Fitting an antibody to a charged and greasy surface

How can a binder cover greasy side chains without stranding the charged ones between them? That is the problem posed by this site on a 6-pyruvoyl tetrahydropterin synthase family protein from a Thermoplasmata archaeon, where an acid-rich helix lies beside hydrophobic loops and strands. Our binder is an antibody Fv. All structures and binding verdicts here come from computed predictions, and none from measurement.

Target: MELRVDGWSVGARFSVSHFIPFHNKCGRLHGHTYAVGCVFKGDVSPEDDMVIDFISVKEVLRELCDELDHHVLVPTENANSTVDVDGDEVRVETHGKRYVFPREDVKLLPISATTAERLAEWFIDQMLDRIELPAGITRVELGIEEGQGQGAWTIRDFS

Starting binder: VH: EVQLVESGAEVKKPGASVKVSCKASGYHFNLYAITWVRQAPGQGLEWMGWISFSNGETNYAQRLQGRVTMTTDTSTSTAYMELRSLRSDDTAVYYCARDFYSYYSGRLYPSNPWGQGTLVTVSS VL: DIQMTQSPSSLSASVGDRVTITCRASQSVGLYLNWYQQKPGKAPKLLISAVDIRRSGVPSRFSGSGSGTDFTLTISSLQPDDFATYYCQQSYSSSLTFGQGTKLEIK

The predicted pose of the binder on its target:
């Protein structure tokens, strides 16, 4: 049995600014709207007759999206970047560029780059840390979609 | 309900070994590691090591290397910590704690809950 | 191992006070800094993860800040329930070392 969440349909979306180190065009500061989709595969629990509580999943996804929404995403674990939080500012030096943002506008992420692939890995960990995954779940998939029809999906398989 | 339930208090003599159990329930074990932390009377928290339920990977505190072994029994959802060659300064409350294990980074992300603690007294 | 040093080691304060506890790492731990509360005779409880993320059920008067090597736990208005020992912990390395603790007492 599978439970599927389409992020575009349920409003699990966030709009951010970011930059991708080493990339030609995506290396410039620019905006994206992302949606977060997920799939839970497993047994229906005899205790509540669910694979997983759909309302709880939607609430966690929206909460996480709200934490990112309307921020500049700044990765803190790129070997060729320095990120310095000083009072009310975040200063980033990366690949010959220098950025200074208001601290309140920035979401710091412990990842190497804000590519869809790295966001998916971070996001699935955050979701799984916040929901108590039922023991009967055998597979979880999570996708970060960059506009409709494009995205990176990551998979945890426990079988 | 997510629970970690530890074995009962133990009294040991110097040179003996102790094996503390931590029975886990109510959550998906493959997402987590069990971290062991001890606290001597009136002292702070001392990290001992952790073991992943997903793959059995262990990491031990350097000062305990060679004296500690951590294992899991997935059929009973139980983690074990064995400390050998006990000394009087090993007298402490021994806690197990659940930490999220990131498959992608191999890092632990601290979580809740903790076990209730197991008092181990080492006296001659 | 990464050494974690807390300051002060003990602190007396009155209800309503703003309390600040600091934690310094011997090397950068990035955002991998966590805060625990422990009451006498009880297991520790995780309050804040990743520097500033408040765990479920933790009152909003608790906040964390910092990055790299220097971190702060702040209680904006001390309540009677906040008497405890507070520990920082780094989770940057595979060795999850704790600070020595800060005991918070009522004046």
């Amino acid at each position: 049995m599978e439970l599927r969440v389409d992020g575009w349909s349920v409003g699990a979306r966030f709009s951010v600014s970011h930059f991708i180190p080493f990339h030609n065009k995506c290396g410039r500061l620019h905006g994206h709207t992302y949606a977060v989709g997920c799939v839970f595969k497993g047994d229906v629990s005899p205790e509540d007759d669910m694979v997983i509580d759909f309302i709880s999943v939607k609430e966690v996804l929206r909460e996480l999206c709200d934490e990112l929404d309307h921020h500049v995403l700044v990765p803190t674990e790129n070997a060729n970047s320095t990120v310095d939080v000083d009072g009310d500012e975040v200063r980033v030096e990366t690949h010959g560029k220098r950025y200074v943002f208001p601290r309140e506008d920035v979401k710091l992420l412990p990842i190497s780059a804000t590519t869809a692939e790295r966001l998916a890995e971070w996001f699935i960990d955050q979701m799984l840390d916040r929901i108590e995954l039922p023991a009967g779940i055998t597979r979880v998939e999570l996708g970060i979609e960059e506009g409709q029809g494009q995205g990176a999906w990551t998979i945890r398989d426990f079988s | 309900e997510v629970q970690l339930v530890e074995s009962g208090a133990e009294v040991k003599k110097p040179g003996a070994s102790v094996k503390v159990s931590c029975k886990a329930s109510g959550y998906h074990f493959n997402l987590y590691a069990i971290t062991w932390v001890r606290q001597a009377p009136g002292q702070g928290l001392e990290w001992m090591g952790w073991i992943s339920f997903s793959n059995g990977e262990t990491n031990y505190a350097q000062r305990l290397q060679g004296r500690v072994t951590m294992t899991t029994d997935t059929s009973t959802s139980t983690a074990y910590m064995e400390l050998r060659s006990l000394r009087s300064d090993d007298t402490a409350v021994y806690y197990c704690a659940r930490d999220f294990y990131s498959y992608y980074s191999g890092r632990l992300y601290p979580s809740n809950p903790w076990g209730q603690g197991t008092l181990v007294t080492v006296s001659s | 191992d990464i050494q974690m040093t807390q300051s002060p080691s003990s602190l007396s304060a009155s209800v309503g006070d703003r309390v600040t506890i600091t934690c310094r790492a011997s090397q950068s731990v990035g955002l991998y800094l966590n805060w625990y509360q422990q009451k006498p005779g009880k297991a520790p409880k995780l309050l804040i993860s990743a520097v500033d993320i408040r765990r479920s059920g933790v009152p909003s008067r608790f906040s964390g800040s910092g990055s790299g090597t220097d971190f702060t736990l702040t209680i904006s208005s001390l309540q009677p329930d906040d008497f405890a020992t507070y520990y920082c912990q780094q989770s940057y390395s595979s060795s999850l070392t704790f600070g020595q603790g800060t005991k918070l007492e009522i004046k």

Numbering runs sequentially along each chain. Binder residues are marked heavy or light, and unmarked residues are the target's. Each variant is compared with the reference, the best design so far.

1. Problem: Take asparagine in place of heavy Tyr32 (CDR-H1), which grazes Leu128 and Glu132, and arginine in place of heavy Ser102 (CDR-H3), which hydrogen-bonds to Asp125. How does predicted binding shift, if at all? Solution: Sharply downward, and no credible pose emerges. Arginine complements an acid but may be too long here; the lost ring could also matter.

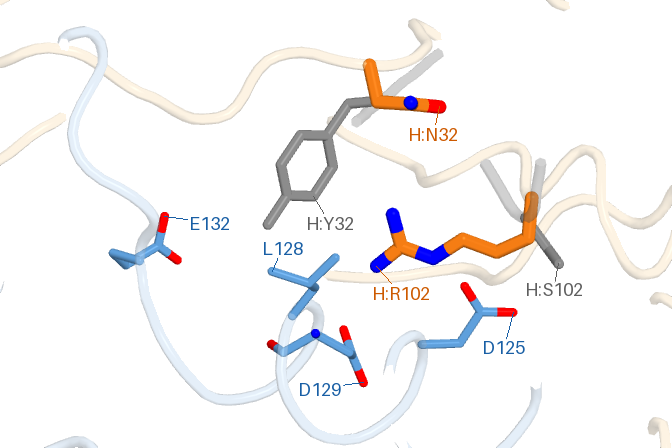
Heavy Arg102 and Asn32 overlaid on the reference pose near Asp125, Leu128 and Glu132, with old side chains gray, new ones orange and target residues blue. Dashes in these pictures mark polar contacts in a single prediction; some don't hold up in repeat predictions, and the text doesn't count them.

2. Problem: Light Tyr32 (CDR-L1) hydrogen-bonds to Glu77 and rests against it and Pro110; light Arg55 (CDR-L2) forms a salt bridge with Asp129. What is the effect of asparagine and lysine, respectively, in their place? Solution: Neutral: predicted binding is about unaltered, and the reference stays. Asparagine keeps only the hydrogen bond and lysine scarcely reaches Asp129, but heavy Ser111 now bonds to that acid, perhaps compensating.

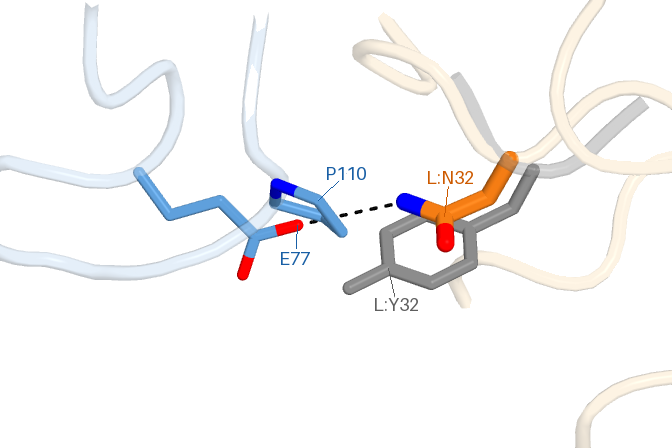
Asparagine in place of light Tyr32, with Glu77 and Pro110.

3. Problem: In CDR-H1, heavy Tyr27 brushes Glu132 and Leu133, and heavy Asn30 brushes Arg156 and Phe158. Does histidine in place of the first, with glutamine in place of the second, undermine the reference? Solution: No, predicted binding improves, and this becomes the reference. Histidine packs against Ala135, glutamine against Phe158 and heavy His28 against Ile137, although heavy Leu31 leaves Leu128 and Leu133. The loop probably sits more snugly.

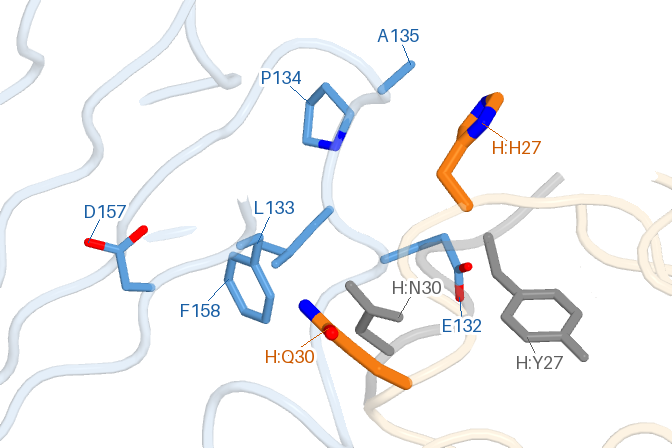
Heavy His27 and Gln30, with Leu133, Ala135 and Phe158.

4. Problem: In CDR-H3, methionine goes in place of heavy Arg98, salt-bridged to Glu132, and proline in place of heavy Arg107, which skims Glu77. Does the grip weaken or strengthen? Solution: The predicted grip weakens greatly, with no reliable pose. Methionine cannot supply the charge, and proline may distort the loop.

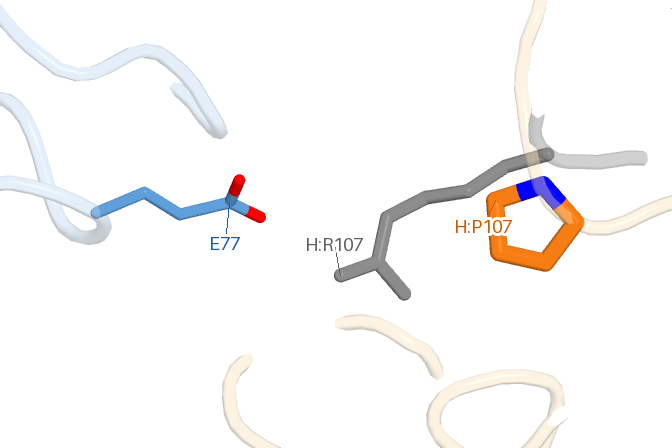
Heavy Pro107 overlaid on the reference pose near Glu77.

5. Problem: Try arginine in place of heavy Ser102, the partner of Asp125, with tryptophan in place of light Leu31 (CDR-L1), which nestles against Thr76, Leu108, Leu109 and Pro110. Is affinity likely to rise or fall? Solution: It is predicted to fall steeply, and the pose is unresolved. Both substitutions add bulk, so crowding is plausible at either site.

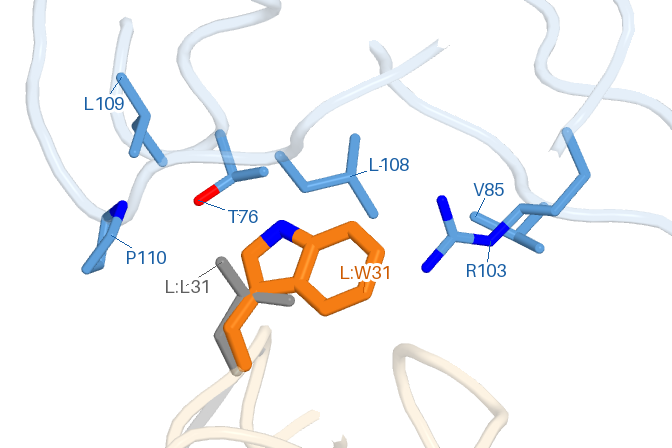
Light Trp31 overlaid on the reference pose near Thr76, Leu108 and Pro110.

6. Problem: Now pair tryptophan in place of light Leu31, on that same patch, with proline in place of heavy Tyr103 (CDR-H3), which lies against Arg156. Is this a gain-of-affinity pair? Solution: No, predicted affinity drops heavily, without a trustworthy pose. Tryptophan is a recurring suspect, but proline also removes an aromatic ring and constrains the backbone.

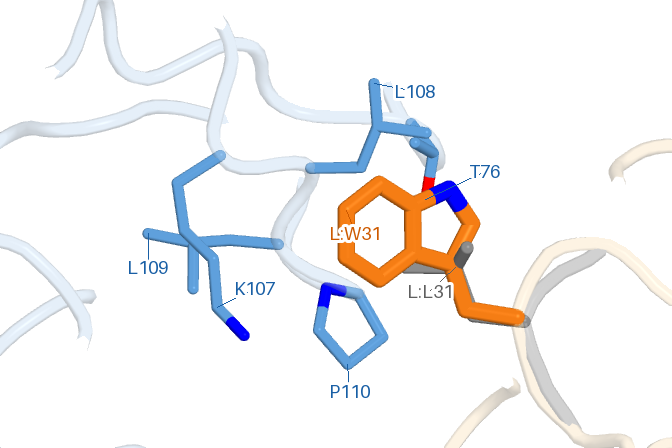
Light Trp31 overlaid on the reference pose near Lys107, Leu108 and Leu109.

7. Problem: Heavy His28 (CDR-H1) touches Leu133, Ala135, Ile137 and Phe158 and bonds to the Ile137 backbone. Heavy Tyr104 (CDR-H3) covers Glu121, Ile124 and Asp125 and bonds to Thr154. How does binding shift with phenylalanine and aspartate, respectively, in their place? Solution: Far downward in the prediction, with no dependable pose. Phenylalanine's ring cannot make that hydrogen bond, and aspartate probably repels the nearby acids.

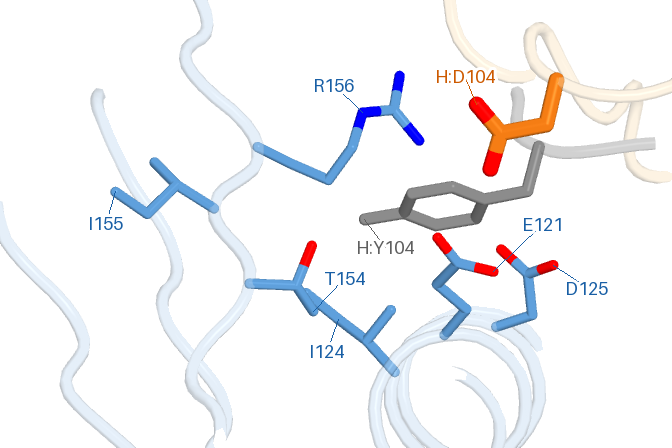
Heavy Asp104 overlaid on the reference pose near Glu121, Asp125 and Thr154.

8. Problem: Consider alanine in place of heavy Leu31 (CDR-H1), which touches Phe158, and tyrosine in place of heavy Phe100 (CDR-H3), which lies across Asp125, Leu128 and Asp129. What is the effect? Solution: Unfavourable: predicted binding suffers. Tyrosine adds a hydrogen bond to Asp125 and alanine still reaches Phe158, but contacts with Ala135, Arg156 and Glu121 disappear elsewhere. The smaller alanine may support the loops less well.

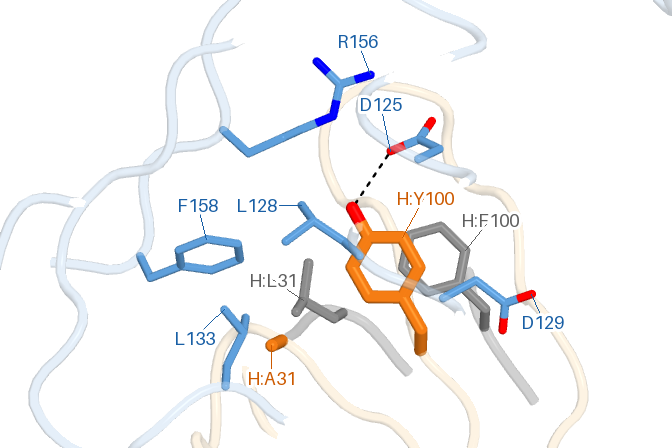
Heavy Tyr100 and Ala31, with Asp125, Leu128 and Phe158.

9. Problem: Take tyrosine in place of heavy Phe100 again, over the same helix, with methionine in place of light Ile53 (CDR-L2), which grazes Glu67, Gln126 and Arg130. Does this undermine the reference? Solution: No, it builds on it in the prediction and becomes the new reference. Tyrosine keeps the ring's packing and bonds to Asp125, while flexible methionine reaches Glu67 and Trp122. Either may help, and the contrast with variant 8 casts suspicion on its alanine.

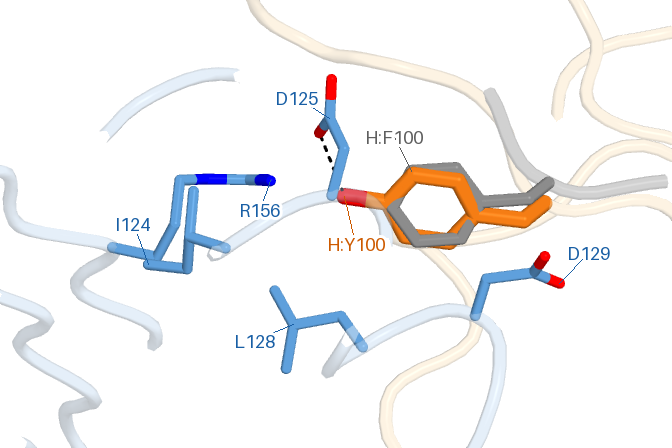
Tyrosine in place of heavy Phe100, with Asp125, Leu128 and Asp129.

10. Problem: Asparagine goes in place of heavy His28, which touches Leu133, Ile137 and Phe158 and bonds to the Ile137 backbone, and phenylalanine in place of light Leu31, on the Leu108 patch. Weaker grip or stronger? Solution: Much weaker, as modelled, with no convincing pose. An aromatic at light 31 again accompanies a large loss, suggesting limited room, though asparagine may also cover too little surface.

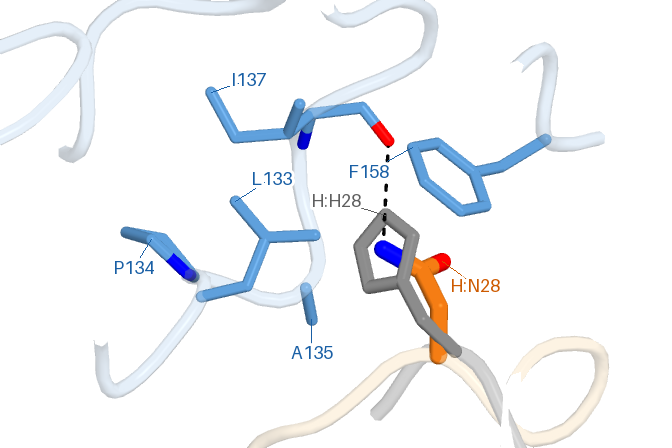
Asparagine in place of heavy His28, with Leu133, Ile137 and Phe158.

11. Problem: Try histidine in place of heavy Tyr109 (CDR-H3), which leans on Asp125, and asparagine in place of light Met53, which meets Glu67 and Trp122. Is affinity likely to rise or fall? Solution: Likely neither; predicted affinity holds, and the reference stays. Both new side chains make only glancing contact, so the old packing at these positions seems dispensable.

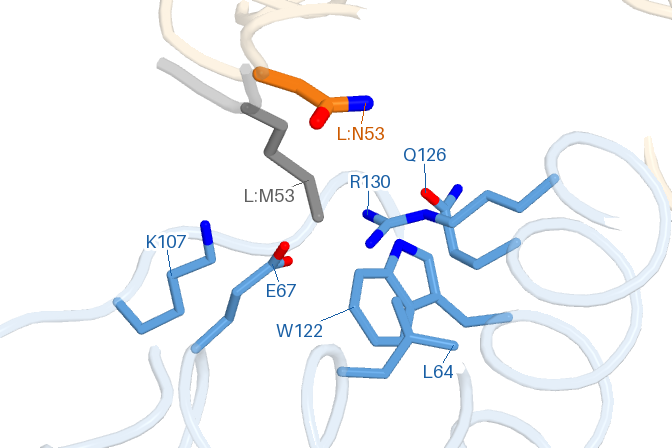
Asparagine in place of light Met53, with Glu67, Trp122 and Arg130.

12. Problem: In CDR-H3, take leucine in place of heavy Tyr109, against Asp125, and threonine in place of heavy Pro110, which just reaches Asp129. Is this a gain-of-affinity pair? Solution: Yes, predicted affinity improves, giving a new reference. Leucine touches little, but threonine packs against Asp129 and bonds to it as heavy Ser111 lets go. Light Arg55 adds a bond to that residue's backbone. This network plausibly outweighs light Tyr32 losing Glu77.

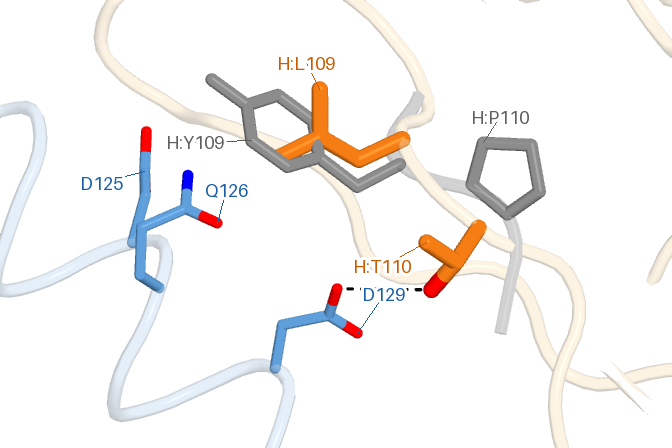
Heavy Leu109 and Thr110, with Asp125, Gln126 and Asp129.

13. Problem: Put tryptophan in place of light Ser49, a framework residue skimming Arg130, and histidine in place of light Arg55, which holds Asp129 and lies against Arg130. How does predicted binding shift? Solution: Steeply downward. Tryptophan reaches Leu64, Gln126 and Arg130, but histidine keeps no stable contact and heavy Tyr104 leaves Ile124, Asp125 and Thr154. Since lysine was tolerated at light 55, lost charge or tryptophan's bulk may be responsible.

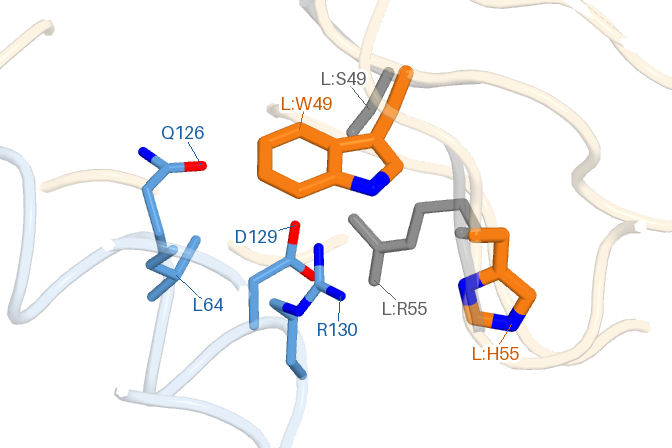
Light Trp49 and His55, with Leu64, Asp129 and Arg130.

14. Problem: Heavy His28 bonds to the backbone of Pro134 and Ile137; light Asp52 (CDR-L2) pairs with Lys107 but sits near the like-charged Glu67. What is the effect of methionine and tryptophan, respectively, in their place? Solution: Neutral: predicted binding barely changes, and the reference stays. Methionine makes no lasting contact, but heavy Phe29 settles on Leu133, Pro134 and Ala135. Tryptophan packs against Glu67 and Lys107 and bonds to the Leu108 backbone. Gains may offset losses.

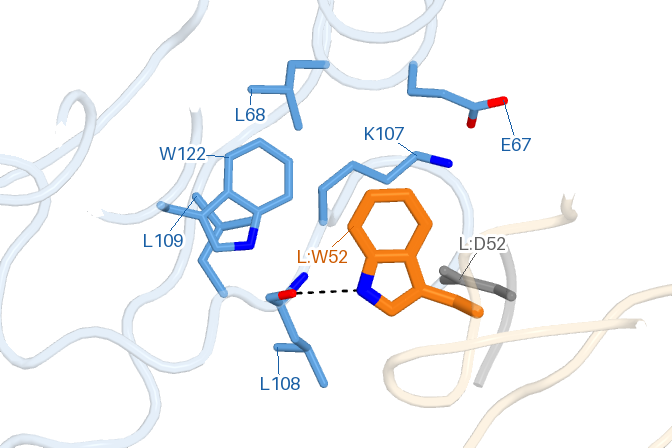
Tryptophan in place of light Asp52, with Glu67, Lys107 and Leu108.

15. Problem: Take tyrosine in place of heavy His27, which touches Pro134 and Ala135, and leucine in place of heavy Gln30, which touches Phe158. Does this undermine the reference? Solution: Yes, predicted binding declines. Tyrosine keeps only Ala135, leucine disengages, and heavy Tyr104 slips from its site. Shape seems to matter more here than added hydrophobicity.

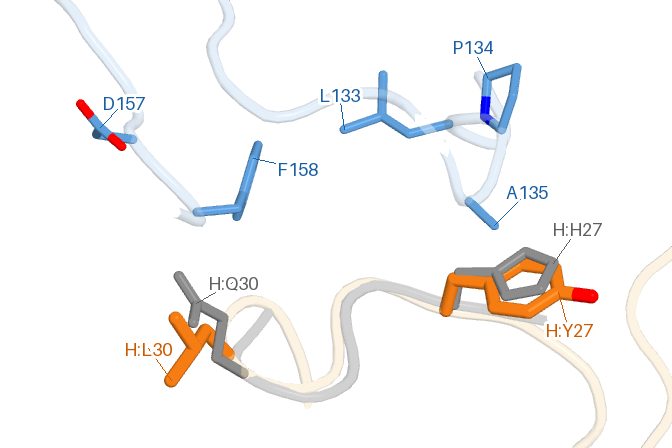
Heavy Tyr27 and Leu30, with Pro134, Ala135 and Phe158.

16. Problem: Valine goes in place of heavy Tyr100, which spans Asp125, Leu128 and Asp129, and serine in place of light Asp52, the partner of Lys107. Does the grip weaken or strengthen? Solution: The modelled grip weakens greatly. Valine reaches only Asp129, the salt bridge goes, and heavy Tyr104 is displaced. Variant 14 managed without that bridge, so the missing ring is the likelier cause.

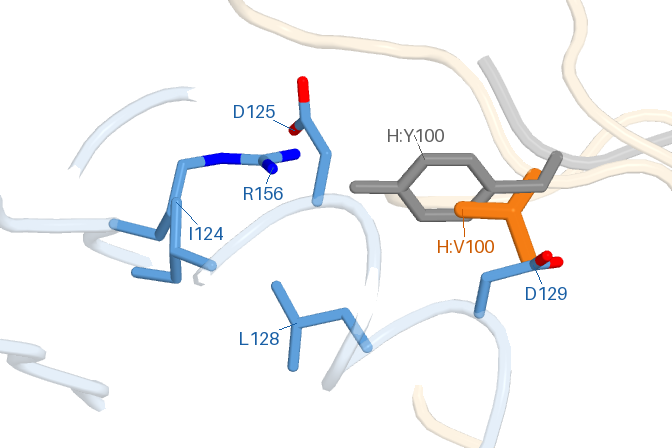
Valine in place of heavy Tyr100, with Asp125, Leu128 and Asp129.

17. Problem: Try aspartate in place of heavy Tyr104, which covers Glu121, Ile124, Asp125 and Arg156 and bonds to Thr154, with glutamine in place of light Met53, against Glu67 and Trp122. Is affinity likely to rise or fall? Solution: It is predicted to fall sharply. The pose shifts, leaving aspartate near another acid, Glu146, and glutamine without a steady partner. Asparagine was tolerated at light 53, so suspicion falls on the aspartate, as in variant 7.

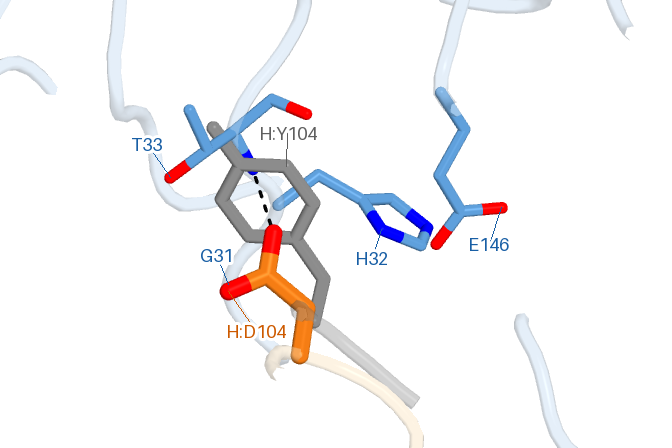
Heavy Asp104 near Glu146, His32 and Thr33, with the old binder overlaid on the new pose.

The best design is variant 12, which carries heavy His27, Gln30, Tyr100, Leu109 and Thr110 and light Met53. It is confidently posed and predicted to bind far better than the start.

Final binder: VH: EVQLVESGAEVKKPGASVKVSCKASGHHFQLYAITWVRQAPGQGLEWMGWISFSNGETNYAQRLQGRVTMTTDTSTSTAYMELRSLRSDDTAVYYCARDYYSYYSGRLLTSNPWGQGTLVTVSS VL: DIQMTQSPSSLSASVGDRVTITCRASQSVGLYLNWYQQKPGKAPKLLISAVDMRRSGVPSRFSGSGSGTDFTLTISSLQPDDFATYYCQQSYSSSLTFGQGTKLEIK

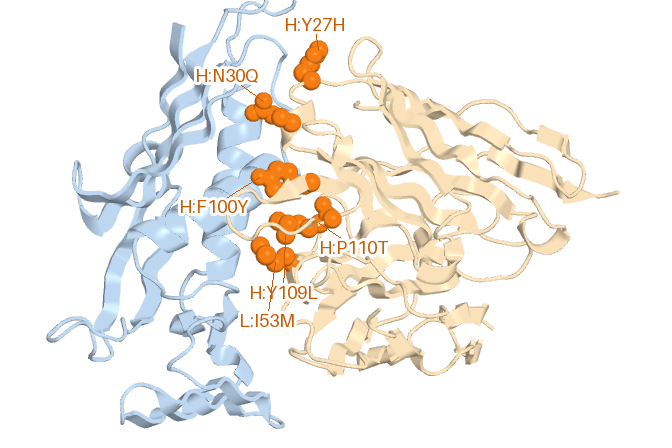
The whole final complex, with the target pale blue, the binder pale orange and side chains that differ from the start as orange spheres.

What, then, does this target want? Along its acidic helix, the predictions favor aromatic rings bearing hydroxyls at heavy 100 and 104, small hydrogen-bond donors at heavy 102 and 110, and positive charges at heavy 98 and light 55, facing Glu132 and Asp129. They favor heavy His27, His28 and Gln30 against the stretch from Leu133 to Phe158, and leucine at light 31 on the Leu108 patch. Heavy 109 and light 53 appear more forgiving.

Because substitutions came in pairs, individual blame remains an inference. Still, the predictions argue against aspartate at heavy 104, arginine at heavy 102, aromatics at light 31, shrinking heavy 100, and proline at heavy 103 or 107.